# Designing a nanobody against a Bacilli terminase

This site on a terminase from Bacilli poses a problem of mixed chemistry. Its largely helical surface sets aromatic and aliphatic side chains among charged ones, mostly acidic. A binder has to cover the greasy parts without stranding charges away from water.

Target sequence: MPKETRNVRKQRLKNDLTAQLKRDGKLQSYWNDLVNDYLTFWEIKEKLKIDIERNGAMVIIKNGSQVFRKRNDAVVEMPKISKRMTDILEVLDIKSTIPDGDDEDDDY

Starting nanobody: QVQLQESGGGLVQPGGSLRLSCAASGSSISNFLMGWYRQPPGKQREWVATIDLFGRTYYADSVKGRFAISRDNAKNTVYLQMNDLKPEDTAVYYCNAERGRLNSWGQGTQVTVSS

Backbone model:
């Protein structure tokens, strides 16, 4: 169930981004490659979130009698992935959470 | 707000090579879609090449295999290596930087391929 739900969400996101590019006249192949990159990073980010939910932000390393903590690798990677996703949206001229005024069209 | 300055243009014989440079100032280009365009005499500006923020390169059919776009983010510079130049490549070459609503152009550099 979660895998198919994620796949449906990914396809809807792809459709939304592609529709925005089409409305903006951004039809050349390098725009679509950026959309595909965004979707790949989005899926990686979803998996990193699950890792953090299951294992926590800090993990315990046991080495013989020594016990110490380090940051979950998923926590270290999350900001890097989020930055690349934001960079792509900025290049595409797409707002991630709030509709841009430019997306509100007078046409019906 | 990024300012772009092209250089490296000039007169070259057919079959020759030139390397164009586009020095950027005001902002880092690392998160910009960078491109080269050209305007042949008496014609509209046409797309030549693009390099995205991940380093993938894209070319117009007329220049594939002869031109190579690259970027050096540490030097804030984009290059266009032009090989096997033809008279049809004669144009003013423009550097372009695009990020969202930002769309900046350089002043251009003349490339003349004389037969």

Numbering runs sequentially along each chain, without an antibody scheme. All structures and shifts in binding are computed, and no measurement has confirmed them.

## Mutant 1

What does R56→K/R101→F, in CDR2 and CDR3, do?

Prediction: It underperforms badly in silico. Binder R56 originally forms a salt bridge with target D37, while R101 grazes target D93. The mutant cannot be placed reliably, and neither edit can be blamed alone.

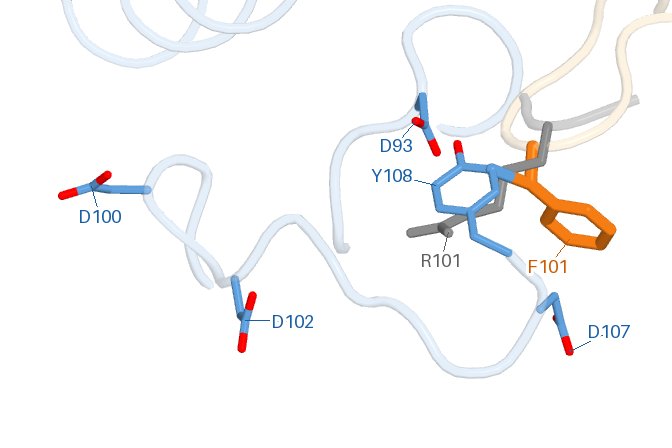
R101→F near target D93, D100 and D102, with the old side chain gray, the new one orange and target residues blue. The close-ups each come from a single predicted structure, whose polar contacts are dashed; the discussion ignores those that don't recur across predictions.

## Mutant 2

How does G100→Y in CDR3 fare?

Prediction: A weaker binder is expected. The glycine's backbone hydrogen-bonds to that of target E90 and V91. Tyrosine leaves the pose uncertain, perhaps because its ring crowds this close approach.

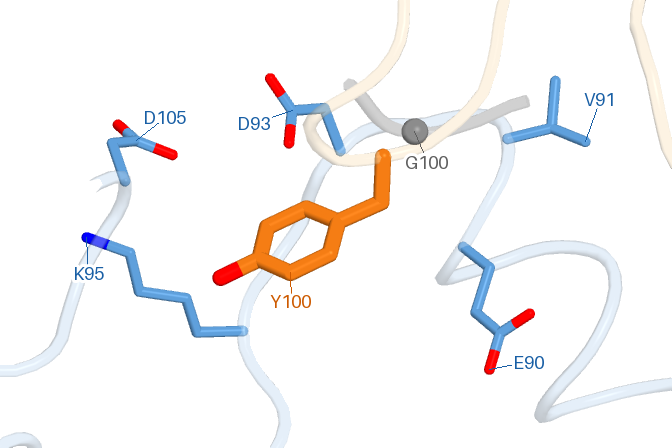
G100→Y near target E90, V91 and D93.

## Mutant 3

What follows from F54→T/R99→L, in CDR2 and CDR3?

Prediction: The mutant is expected to bind far more weakly. Binder F54 lies against target L34, D37, F41, R84 and I88, and R99 pairs with target E90. With both ring and charge gone, no dependable pose emerges.

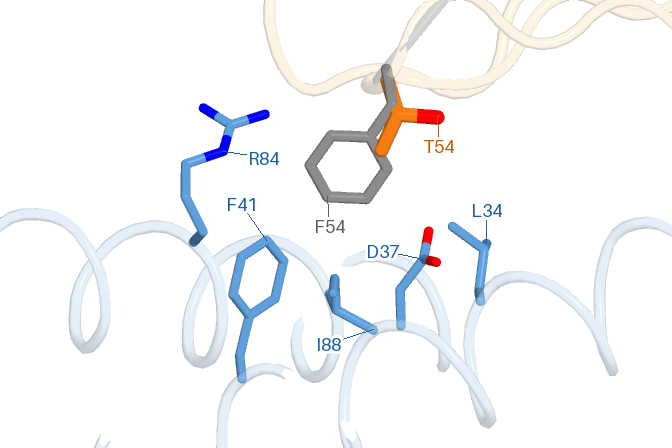
F54→T laid onto the earlier design's pose, near target L34, F41 and I88.

## Mutant 4

What happens with R56→P?

Prediction: It underperforms in silico, and its placement is unclear. Proline cannot reproduce the arginine's salt bridge to target D37, and it may also distort CDR2.

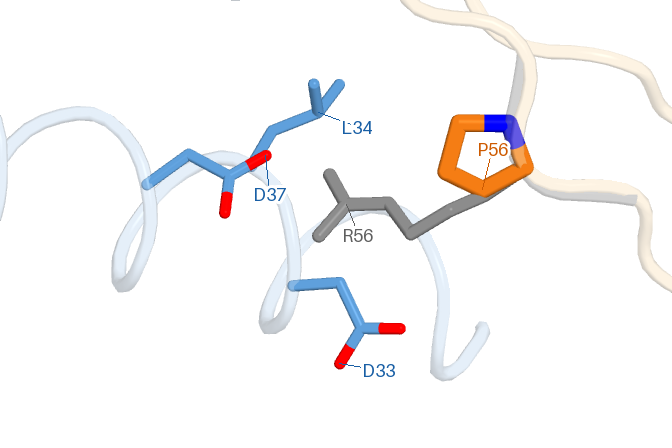
R56→P near target D33 and D37.

## Mutant 5

How does N31→T in CDR1 compare?

Prediction: Computed binding is about the same. The asparagine hydrogen-bonds to target D87, whereas threonine only brushes target D87 and V91, so that bond seems dispensable. The starting design remains the running best.

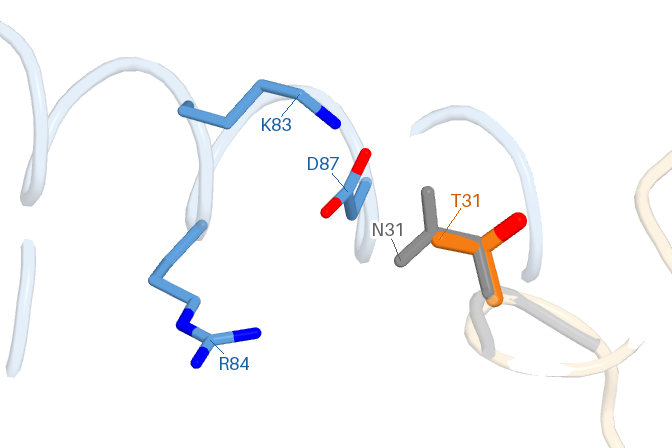
N31→T near target K83, R84 and D87.

## Mutant 6

What comes of L33→G/F54→V, in CDR1 and CDR2?

Prediction: A much weaker binder is expected, with no settled pose. Binder L33 covers target Y30 and W31, and F54 reaches target L34, F41 and I88. Shrinking both probably removes too much hydrophobic contact.

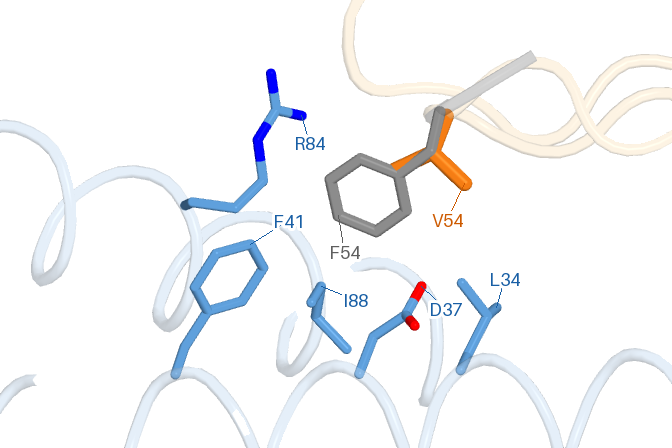
F54→V near target L34, F41 and I88.

## Mutant 7

What does R56→K do alone?

Prediction: It performs on a par in silico and is not kept. Lysine pairs with target D33 instead of D37, so either acid seems a suitable partner. This implicates R101→F, or the combination, in mutant 1.

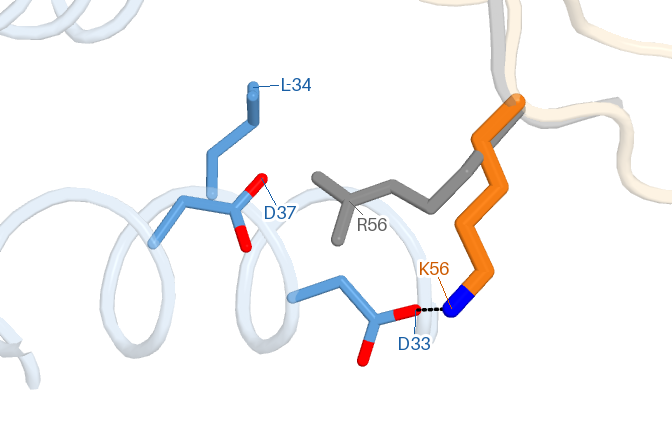
R56→K near target D33 and D37.

## Mutant 8

How does F32→W/R101→K, in CDR1 and CDR3, fare?

Prediction: Expected binding hardly changes. Neither aromatic at binder position 32 holds a lasting contact with the target. K101 forms a salt bridge with target D93, which the arginine only skims, but the mutant gains nothing overall and is set aside.

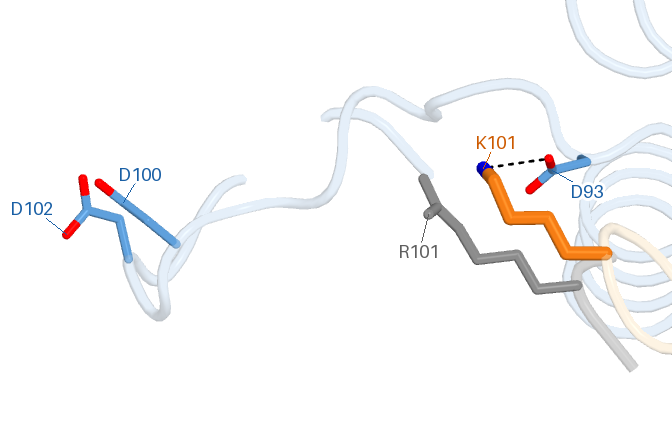
R101→K near target D93, D100 and D102.

## Mutant 9

What follows from L33→V/R99→H?

Prediction: It outperforms by a wide margin in silico and becomes the running best. Binder V33 still touches target Y30 and W31. H99 stays against target E90 and V91 without the arginine's salt bridge, and binder F54 loses touch with target F41. These contacts do not explain the gain, and neither edit is tested alone.

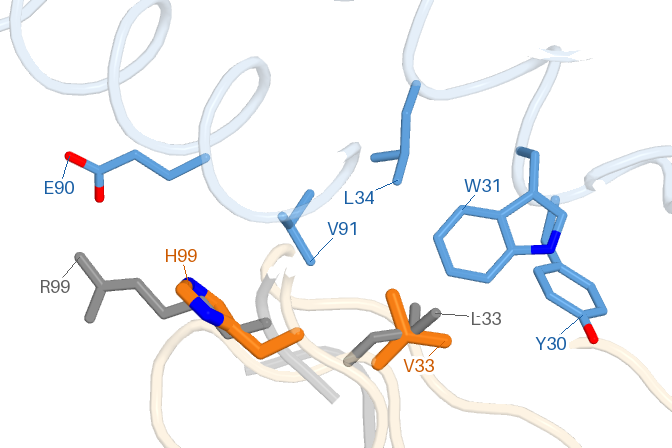
L33→V/R99→H near target Y30, W31, E90 and V91.

## Mutant 10

What does D52→N in CDR2 do?

Prediction: A stronger binder is expected, and the edit carries forward. Both side chains rest against target L34, but a neutral amide is probably easier to bury there, close to the target's acids. Binder F54 also regains target F41, and R56 adds a salt bridge to target D33.

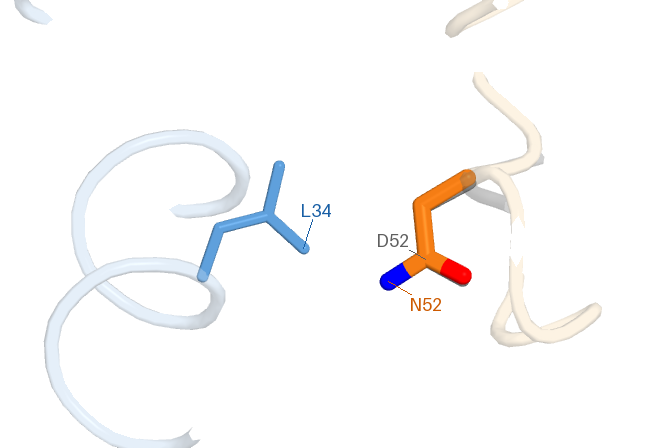
D52→N beside target L34.

## Mutant 11

How does Y58→F/E98→V, in CDR2 and CDR3, compare?

Prediction: It outperforms the running best in silico and replaces it. Binder F58 stays against target Y30 and D33 without the tyrosine's hydrogen bond to D33, an acid that binder R56 now also leans on. V98 puts a nonpolar group in place of a carboxylate against target W31. Either edit, or both, may help by making the interface easier to bury.

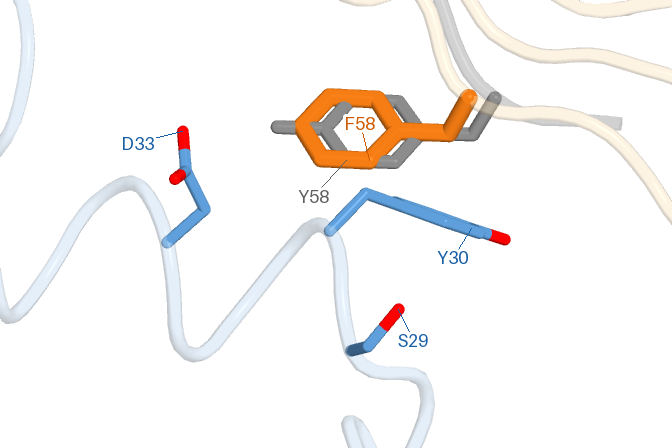
Y58→F near target S29, Y30 and D33.

## Mutant 12

What happens with G100→D?

Prediction: Expected binding is far weaker. The backbone bonds to target E90 and V91 survive, but the new carboxylate sits near target D93, and binder R101 loses the salt bridge it now makes with that acid. Repulsion is a likely cause, although tyrosine's result suggests that charge is not the only constraint here.

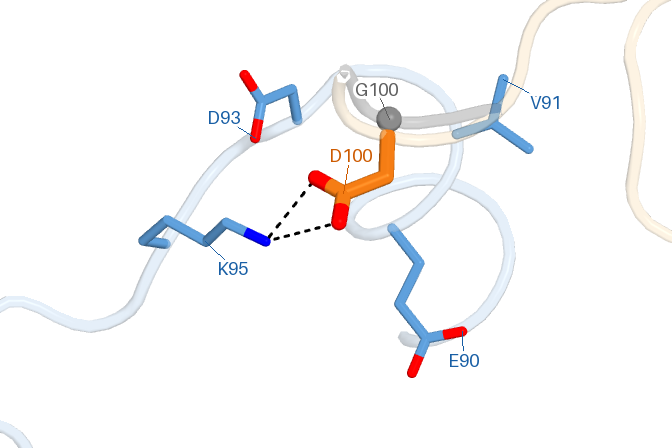
G100→D near target E90, V91 and D93.

## Mutant 13

What does R56→K do in the current running best?

Prediction: The two are roughly level in silico, so arginine stays. Arginine bridges target D33 and D37, while lysine pairs only with D33. Keeping a positive charge seems to matter more than reaching both acids.

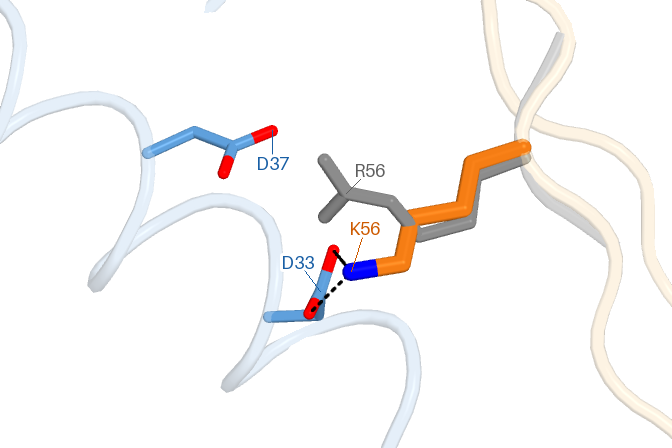
R56→K near target D33 and D37.

## Mutant 14

What comes of R56→N/R101→L?

Prediction: The mutant underperforms heavily in silico. Binder N56 scarcely reaches target D33 and D37, L101 touches target D93 without pairing with it, and the nanobody shifts position. The lost salt bridges probably outweigh any relief from removing a positive charge near target K95.

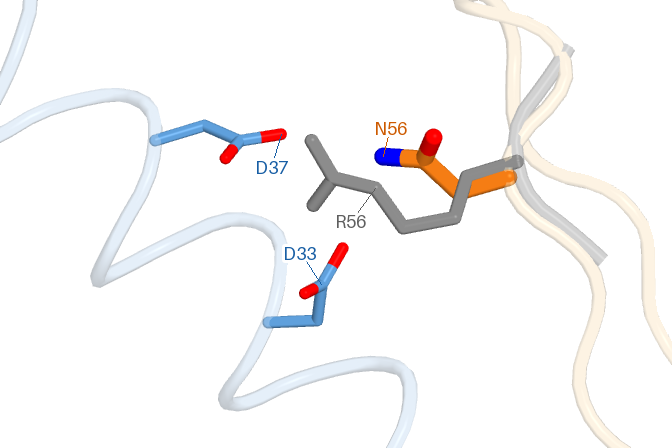
R56→N near target D33 and D37.

## Mutant 15

How does V33→G/R56→L fare?

Prediction: It is expected to be a far weaker binder, and no trustworthy pose is found. Glycine gives up the valine's contact with target W31, and leucine offers no charge to target D33 and D37. Their separate costs are unknown.

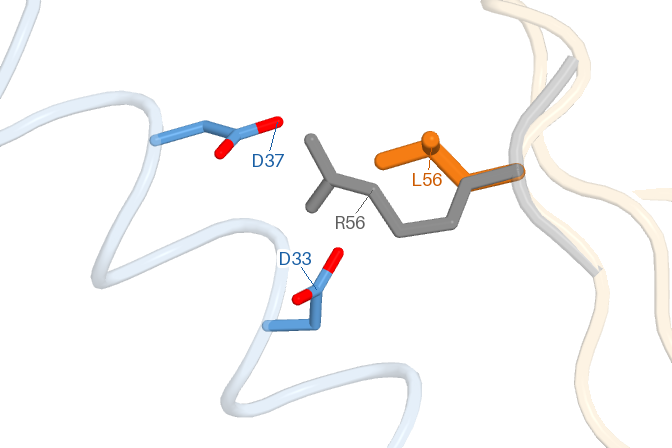
R56→L laid onto the earlier design's pose, near target D33 and D37.

## Mutant 16

What follows from T50→W in CDR2?

Prediction: In silico, it underperforms sharply. Threonine touches target Y30, and tryptophan extends to target W31 and L34 as well. However, binder L53 and F54 both lose L34, suggesting that the large ring pushes its neighbours aside.

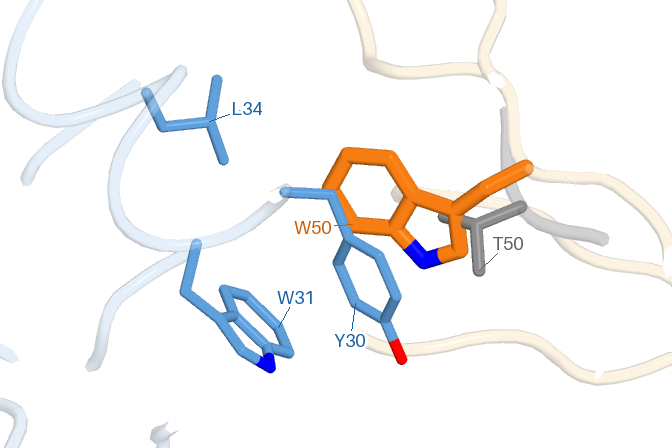
T50→W near target Y30, W31 and L34.

## Mutant 17

What does N52→V do?

Prediction: Weaker binding is expected, so asparagine stays. Valine touches target Y30 as well as L34, but binder F54 loses L34. The branched side chain may disturb the loop's fit. Since asparagine also beats aspartate, a small, neutral, polar residue seems to suit this position.

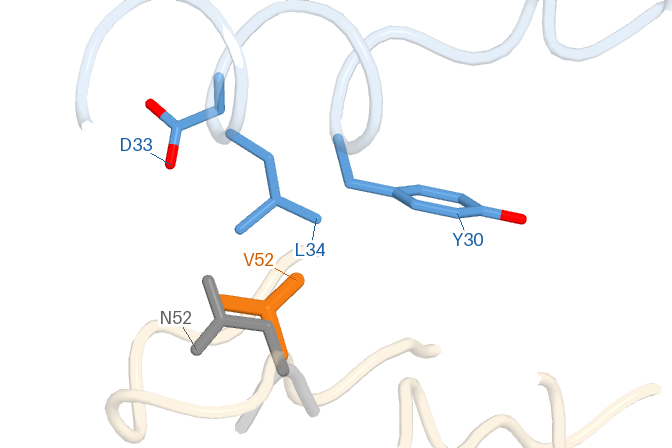
N52→V near target Y30, D33 and L34.

## The final design

Mutant 11 is the overall best, carrying L33→V/D52→N/Y58→F/E98→V/R99→H. Its interface is modelled with confidence, and it is expected to bind much more strongly than the start.

Final nanobody: QVQLQESGGGLVQPGGSLRLSCAASGSSISNFVMGWYRQPPGKQREWVATINLFGRTFYADSVKGRFAISRDNAKNTVYLQMNDLKPEDTAVYYCNAVHGRLNSWGQGTQVTVSS

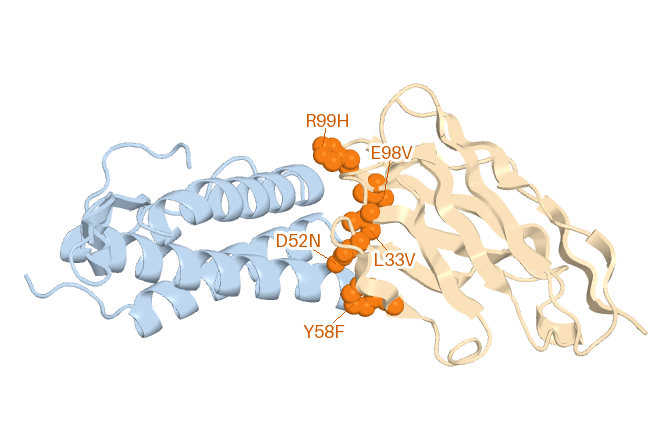
The final complex, with the target pale blue, the binder pale orange and side chains that differ from the start as orange spheres.

## What this target wants

The predictions favor closely fitted, largely nonpolar cover for the target's hydrophobic residues. Binder V33 and V98 meet target W31, while W47, T50 and F58 surround target Y30, which also hydrogen-bonds to framework Y37. Binder L53 and F54 cover target L34 and reach toward V91, F41 and I88. Neutral asparagine is preferred at binder position 52.

For the target's acids, the predictions favor arginine or lysine at binder position 56, facing D33 and D37, and probably at 101, facing D93. Binder G100 pairs with the backbone of target E90 and V91, and the neighbouring H99 serves without a salt bridge.

They argue against bulk at binder positions 50 and 100, acids at 52 and 100, valine at 52 and loss of the charge at 56. Glycine at 33 and smaller residues at 54 also look risky, though both appear only alongside other edits.